Recognition of a Burkholderiales Competence Regulator by a Designed Minibinder

The target was a regulator of competence-specific protein from Burkholderiales, or possibly one domain of it. Its site consisted mainly of strands and loops, where aromatic and methionine side chains lay among basic residues.

Target sequence: MSSDFVAYVHELLAPLGNVRSKRMFGGVGIYINDLFCALIADDYLYFKGDDENEAEFIAVDCPPFTYEKEGQLFSMRYYRAPDEALDNPHEMSRWARLGLAAALRKAANPKAKAKKAQPKVSKKLSPTQLS

Starting minibinder, 66 residues: QSLEELEEALEMLESGDPAMDDVLYFFLGSPEDIEAYQKDGDFEKYYERAKANLERMIERKRREQQ

Structure prediction before any mutation:
């Protein structure tokens, strides 16, 4: 993974917000506005995918990132950026917004990283109240 | 995977860096836990197992660099 590629990706993503990167196990993680939404591994850029956006990547033959652990293959839900995103800043912004939207949806999920202490709203309701 | 990278991963884990929601399973020790985490994303449930494994990786790496 070349430092020139990481710098280029930073430059292309800058219009979307505050971009920072962090070296992490196996690659480089990318945050836009403190949302983790992209990664670089083996000189490929990947954007965060979810049920809402993955069809866009699949439609243009951009496969998910895969890795092997203990003889099994696992896929991260991070999808390779299309070549057009790397060649055209307007396309980069469009594809990157898909990843950013998935990161926003993940941040809204109460299971992700927050322990939500929700008051138990009469979960032990009497049967007459649940009629 | 350098000692520096492993130590940074532990700091990220302990501080609740949002990247860890997506990469926690790299530090789980069994395929069952990995598959379960990919399905439900329950960070709190698997936090201690991932942390223990990461700490063991760091200790091993420190011994290798003597």
């Amino acid at each position: 993974m070349s430092s020139d590629f990481v710098a280029y990706v930073h430059e292309l993503l800058a219009p979307l917000g505050n971009v920072r990167s962090k070296r992490m196990f196996g690659g480089v993680g990318i945050y836009i506005n403190d949302l983790f939404c992209a990664l670089i591994a083996d000189d490929y850029l990947y954007f965060k995918g979810d049920d809402e956006n993955e069809a866009e990547f699949i439609a243009v033959d951009c496969p998910p990132f895969t890795y092997e652990k203990e003889g099994q293959l696992f896929s991260m839900r991070y999808y390779r950026a299309p070549d057009e995103a790397l060649d055209n800043p307007h396309e980069m912004s469009r594809w990157a917004r898909l990843g950013l939207a998935a990161a926003l949806r993940k941040a809204a999920n109460p299971k992700a990283k927050a322990k939500k202490a929700q008051p138990k709203v009469s979960k032990k309701l009497s049967p007459t109240q649940l009629s | 995977q350098s000692l520096e990278e492993l130590e940074e991963a532990l700091e990220m884990l302990e501080s609740g860096d949002p990247a860890m929601d997506d990469v926690l399973y790299f530090f789980l020790g069994s395929p069952e836990d990995i598959e379960a985490y990919q399905k439900d994303g329950d960070f709190e449930k698997y936090y201690e197992r991932a942390k223990a494994n990461l700490e063991r990786m760091i200790e091993r790496k420190r011994r290798e660099q003597q």

At the outset, the binder's first helix lay against target residues Lys22 to Phe25, its second met target Lys48, Met76 and Tyr78, and its third reached target Gln72 and Phe74. All structures and binding changes were computed rather than measured, and reflect how a predictive model judged each variant's interface. Each trial modified the best design so far, called the parent sequence.

Trial 1. Relative to the parent sequence, Glu8Asn made the design a better predicted binder. In the first helix, the glutamate had rested against target Lys22. Asparagine kept that contact, reached target Met24 and hydrogen-bonded to the backbone of target Arg23 as the pose shifted. A short amide, able to both donate and accept hydrogen bonds, probably suited this exposed backbone. The mutation was kept.

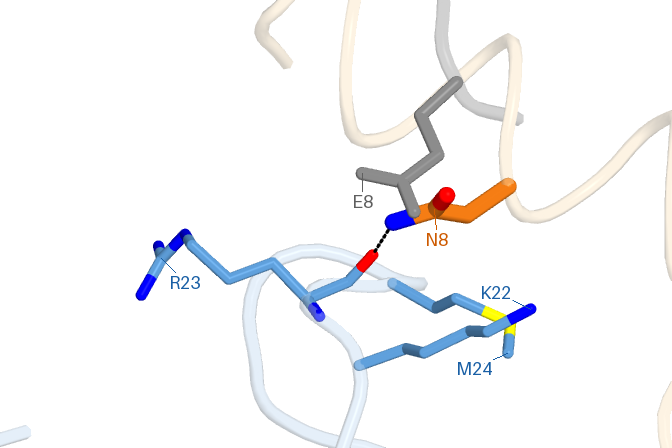
Glu8Asn, with the old side chain in gray, the new one in orange, and target Lys22, Arg23 and Met24 in blue. These views use one predicted model apiece and draw its polar contacts as dashes; only those that persist from model to model count as bonds in the text.

Trial 2. Asn8Glu, Glu44Ala and Arg56Glu together seemed to diminish predicted affinity. The restored Glu8 formed a salt bridge with target Lys22 but gave up the backbone hydrogen bond and the contact with target Met24. Positions 44 and 56, in the fourth helix, had no lasting target contact before or after. Undoing the previous gain was the simplest explanation, though it was not isolated. All three were discarded.

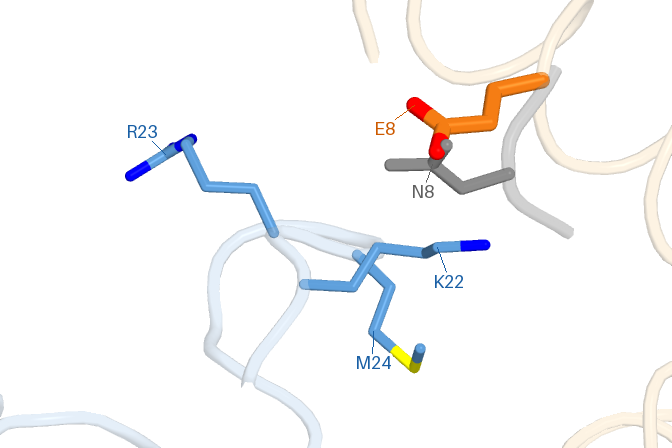
Asn8Glu beside target Lys22, Arg23 and Met24.

Trial 3. For the Gly29Arg variant, the computed strength of binding persisted unchanged. In the loop after the second helix, glycine and arginine alike only grazed target Lys69 and Glu70, so the added charge found no firm partner. Glycine was retained.

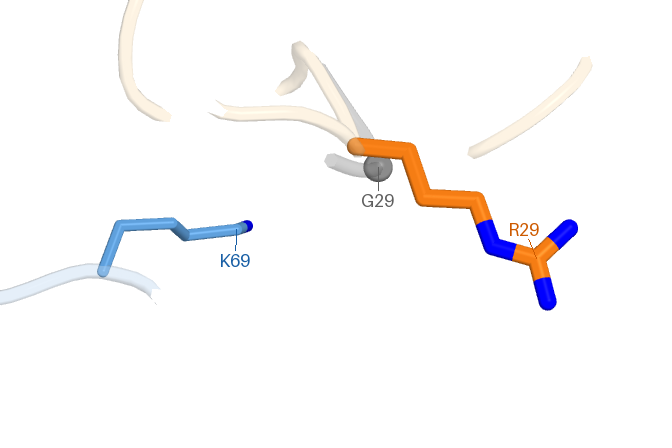
Gly29Arg near target Lys69.

Trial 4. With Met20Ala, the modelled affinity for the target rose. Neither residue at this second-helix position made a steady target contact, but the pose shifted. Binder Asp22 gained contact with target Met76 and binder Tyr25 hydrogen-bonded to the backbone of target Ser75, while some hydrophobic contacts lapsed. The smaller, helix-favoring alanine may have let the helix settle differently. It was carried forward.

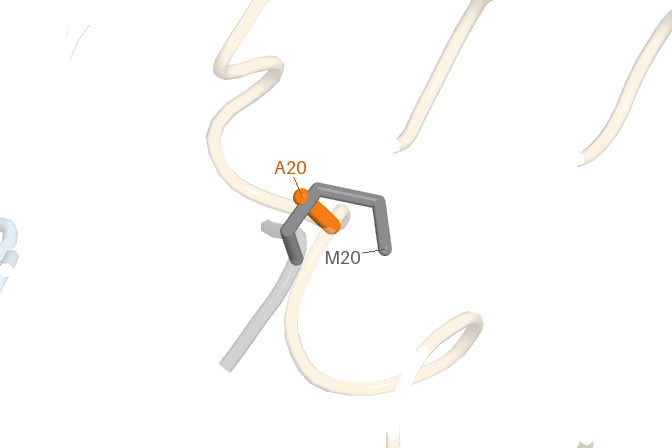
Met20Ala, with the old binder laid onto the new pose and no target residue near enough to draw.

Trial 5. Phe26Tyr, Phe27Trp and Glu35Lys produced a better predicted binder than the parent sequence. At the end of the second helix, Tyr26 preserved the ring's packing against target Phe25 and Tyr67 and added hydrogen bonds to the backbone of target Phe25 and Gly26. Trp27, like its predecessor, only brushed target Lys69. In the third helix, Lys35 kept a hydrogen bond to target Gln72 and gained contact with target Phe74. The trial did not separate their contributions, and all three were adopted.

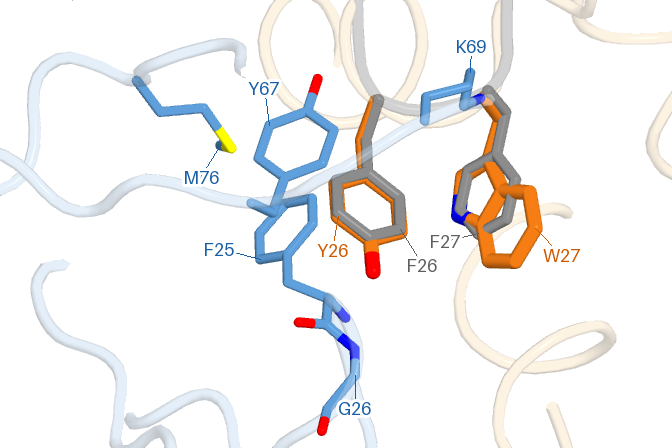
Phe26Tyr and Phe27Trp with target Phe25, Gly26, Tyr67, Lys69 and Met76.

Trial 6. Phe43Asp appeared to diminish computed affinity sharply. Neither side chain at this fourth-helix position steadily touched the target, so direct contacts did not explain the loss. Exchanging an aromatic ring for a small charged group may have disturbed the binder's own packing. The mutation was rejected.

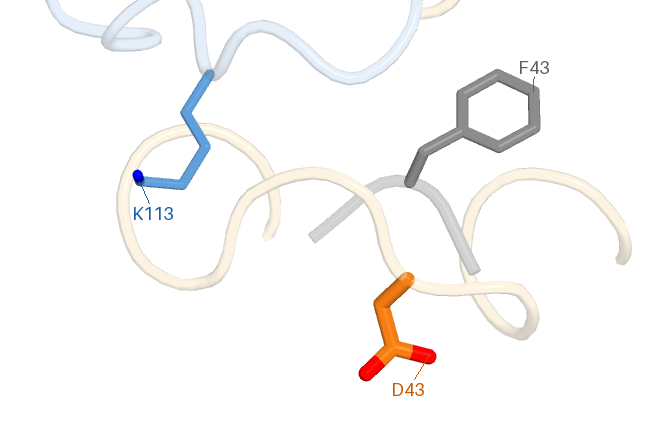
Phe43Asp near target Lys113.

Trial 7. For the variant carrying Glu5Met, Asp22Met and Asp40Phe, the predicted strength of binding shrank greatly. Binder Glu5 had hydrogen-bonded to the backbone of target Phe25 and Gly26, while binder Asp22 had formed a salt bridge with target Lys48 and a hydrogen bond with target Tyr78. The methionines offered only nonpolar packing, and the binder took a different pose. Position 40 stayed out of steady contact. The lost polar bonds had plausibly fixed the binder's orientation. Nothing was kept.

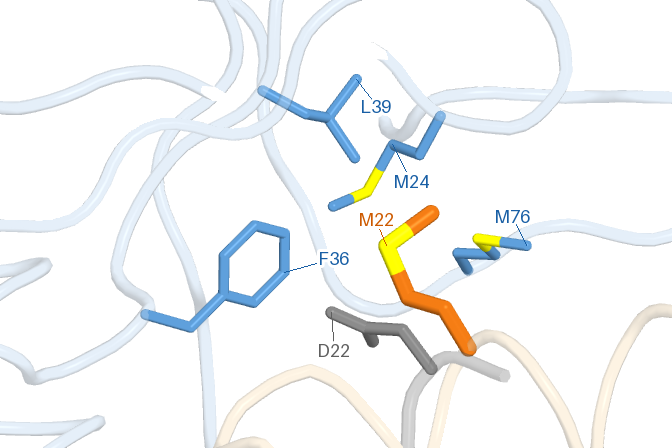
Asp22Met with target Met24, Phe36, Leu39 and Met76, the old binder laid onto the new pose.

Trial 8. With Ile34Tyr, the expected affinity fell. This third-helix isoleucine had lain against both Lys69 and Phe74 of the target, whereas tyrosine held only the latter. A compact, branched side chain apparently fitted there better than a long, flat one, and isoleucine stayed.

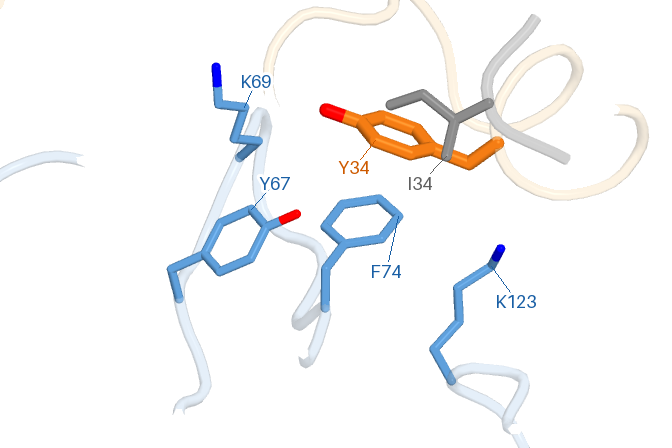
Ile34Tyr with target Tyr67, Lys69, Phe74 and Lys123.

Trial 9. Relative to the parent sequence, Asp21Glu, Gly29Pro and Phe43Tyr made a better binder in the prediction. In the second helix, the longer Glu21 maintained a salt bridge to target Lys106 and added one to target Lys111. Tyr43 settled against target Lys111 and Ala112, where phenylalanine had made no steady contact, while Pro29 remained at the margin. Closer engagement of the target's lysine-rich tail was a likely cause, although no mutation was isolated. All three were carried forward.

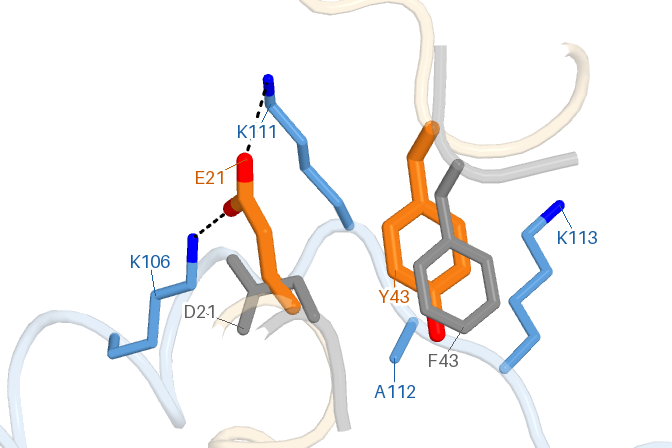
Asp21Glu and Phe43Tyr with target Lys106, Lys111, Ala112 and Lys113.

Trial 10. Tyr26Phe, Tyr46Phe and Arg60Glu seemed to diminish modelled affinity. Binder Phe26 still met target Phe25 and Tyr67, but traded target Met76 for Phe65 and lost its main-chain hydrogen bond to target Lys69. Positions 46 and 60, in the fourth helix, made no steady target contact in either form but could have acted through the fold, so the cause remained uncertain. The set was dropped.

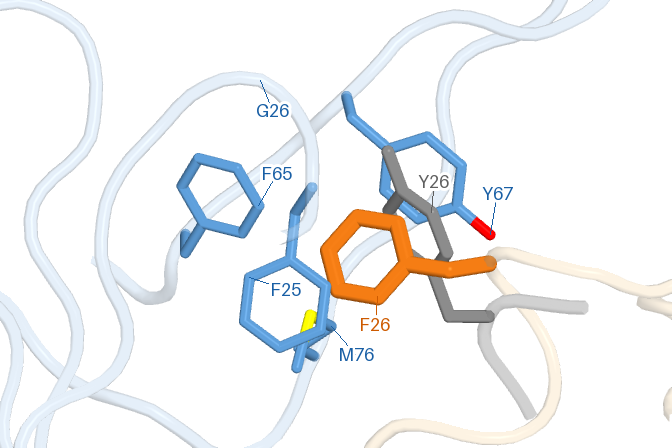
Tyr26Phe with target Phe25, Gly26, Phe65, Tyr67 and Met76.

Trial 11. For the Lys35Glu variant, the predicted strength of binding held about level. Glutamate preserved the hydrogen bond to target Gln72 and lost the packing against target Phe74. This reversal suggested that the gain in trial 5 owed more to the aromatic mutations. Lysine remained in the parent sequence.

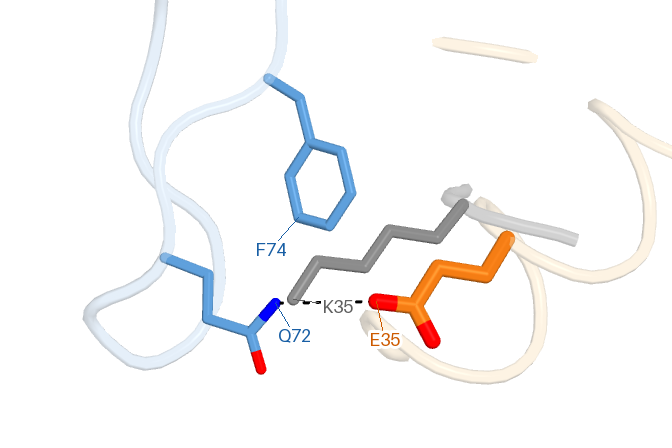
Lys35Glu beside target Gln72 and Phe74.

Trial 12. With Glu14Gln, the computed affinity stayed about where it was. This first-helix residue bonded to target Lys115 backbone to backbone, an interaction that needed no side-chain charge and that glutamine also made. The mutation was not adopted.

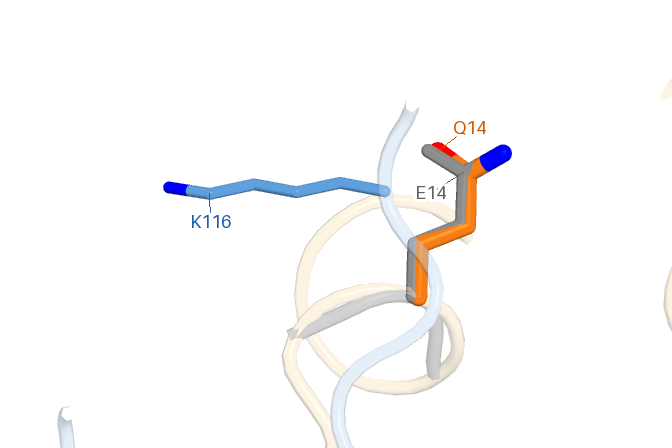
Glu14Gln near target Lys116.

Trial 13. Gln1Asp gave a binder predicted to be roughly equivalent to the parent sequence. Neither residue at the binder's amino terminus held a lasting target contact, which probably left the new charge with little influence. Glutamine was retained.

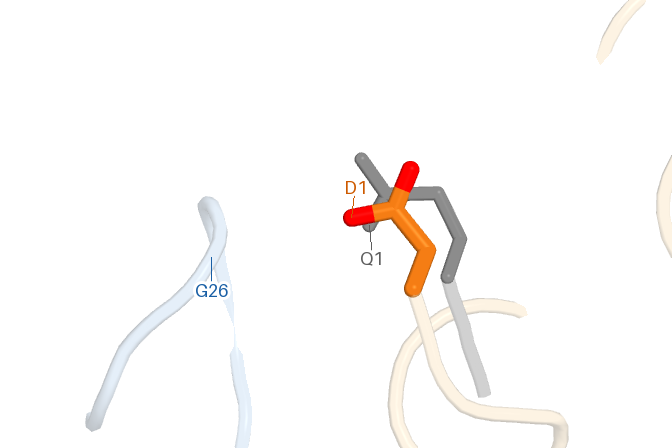
Gln1Asp near target Gly26.

Trial 14. Asp22Tyr, Tyr26Met and Gly41Asp appeared to diminish predicted affinity severely. Binder Tyr22 spread over hydrophobic target residues, including Met24, Phe36 and Leu39, but forfeited the bonds to target Lys48 and Tyr78, and the pose shifted. Met26 kept the former tyrosine's contacts, while loop residue 41 exchanged a backbone hydrogen bond to target Lys111 for a salt bridge to target Lys106. As in trial 7, extra packing seemed a poor substitute for the aspartate's polar bonds. All three were rejected.

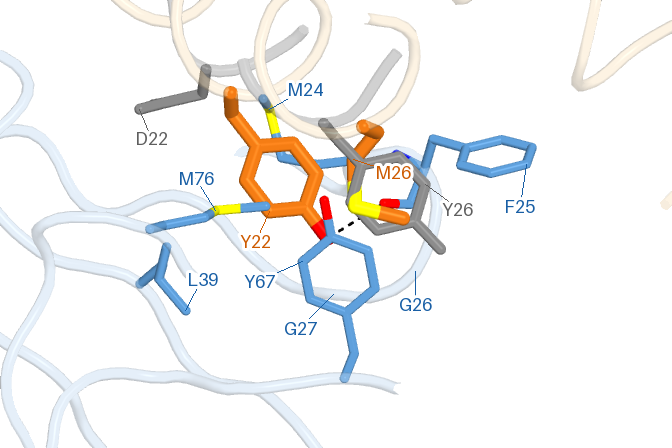
Asp22Tyr and Tyr26Met with target Met24, Phe25, Leu39, Tyr67 and Met76, the old binder laid onto the new pose.

Trial 15. For the variant combining Glu5Ile, Asp22Ala and Ser30Thr, the modelled strength of binding shrank. Ile5 still lay against target Arg23 and Met24, but its side chain could not hydrogen-bond to the target backbone. Ala22 scarcely reached the target, loop residue 30 stayed peripheral, and the pose shifted. Loss of the two carboxylates was the probable cause, and the parent sequence stood.

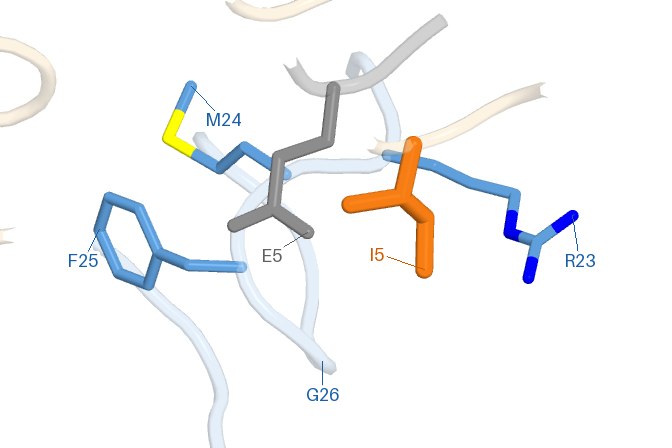
Glu5Ile with target Arg23, Met24, Phe25 and Gly26.

Trial 16. With Tyr25Leu, Tyr26Phe and Pro29Arg, the expected affinity stayed much as it was. In the second helix, Leu25 retained contact with target Met76, lost the hydrogen bond to target Ser75, and met target Tyr67 through a backbone hydrogen bond instead of packing. Phe26 this time kept all the tyrosine's contacts, and Arg29 only skimmed the target. The hydroxyl at binder position 26 thus appeared dispensable in this setting. The set was not adopted.

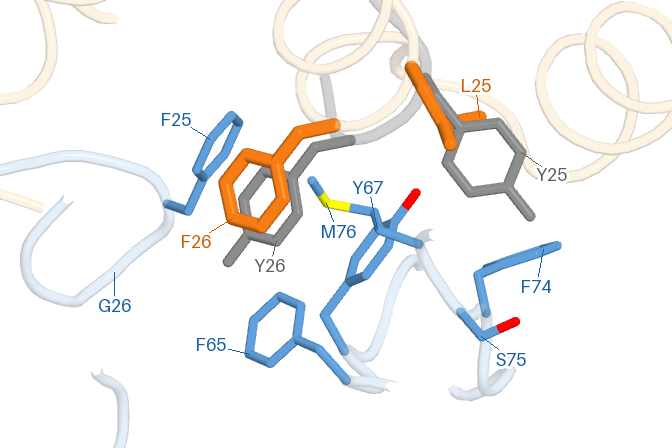
Tyr25Leu and Tyr26Phe with target Phe25, Tyr67, Ser75 and Met76.

The best design emerged from trial 9 and was predicted to bind far better than the starting minibinder, with a confidently modelled interface. It carried Glu8Asn, Met20Ala, Asp21Glu, Phe26Tyr, Phe27Trp, Gly29Pro, Glu35Lys and Phe43Tyr.

Final sequence: QSLEELENALEMLESGDPAAEDVLYYWLPSPEDIKAYQKDGDYEKYYERAKANLERMIERKRREQQ

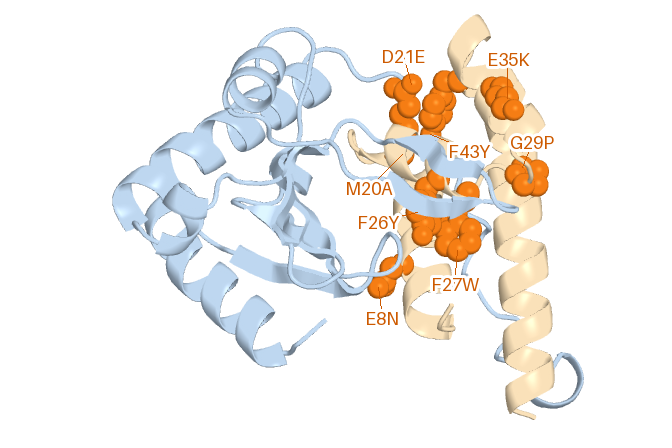
The final complex, with the target in pale blue, the binder in pale orange and side chains that differ from the start as orange spheres.

The predictions favored a binder that placed polar anchors among hydrophobic contacts. Binder Glu5 and Asn8 hydrogen-bonded to the target backbone between Arg23 and Gly26, and binder Asp22 paired with target Lys48 and Tyr78. Around these, the preferred design had an aromatic ring at position 26 against target Phe25 and Tyr67, tyrosine or leucine at 25 against target Met76, isoleucine at 34 against target Lys69 and Phe74, and a small alanine at 20. Glutamate at 21 and tyrosine at 43, favored as part of a group, extended the interface onto the target's basic tail. Binder positions 1, 14, 29 and 35 tolerated changes of charge.

The predictions disfavored aspartate at binder position 43, tyrosine at 34 and glutamate at 8. They also went against every variant that replaced binder Glu5 or Asp22 with a nonpolar or aromatic residue, although neither position was changed alone.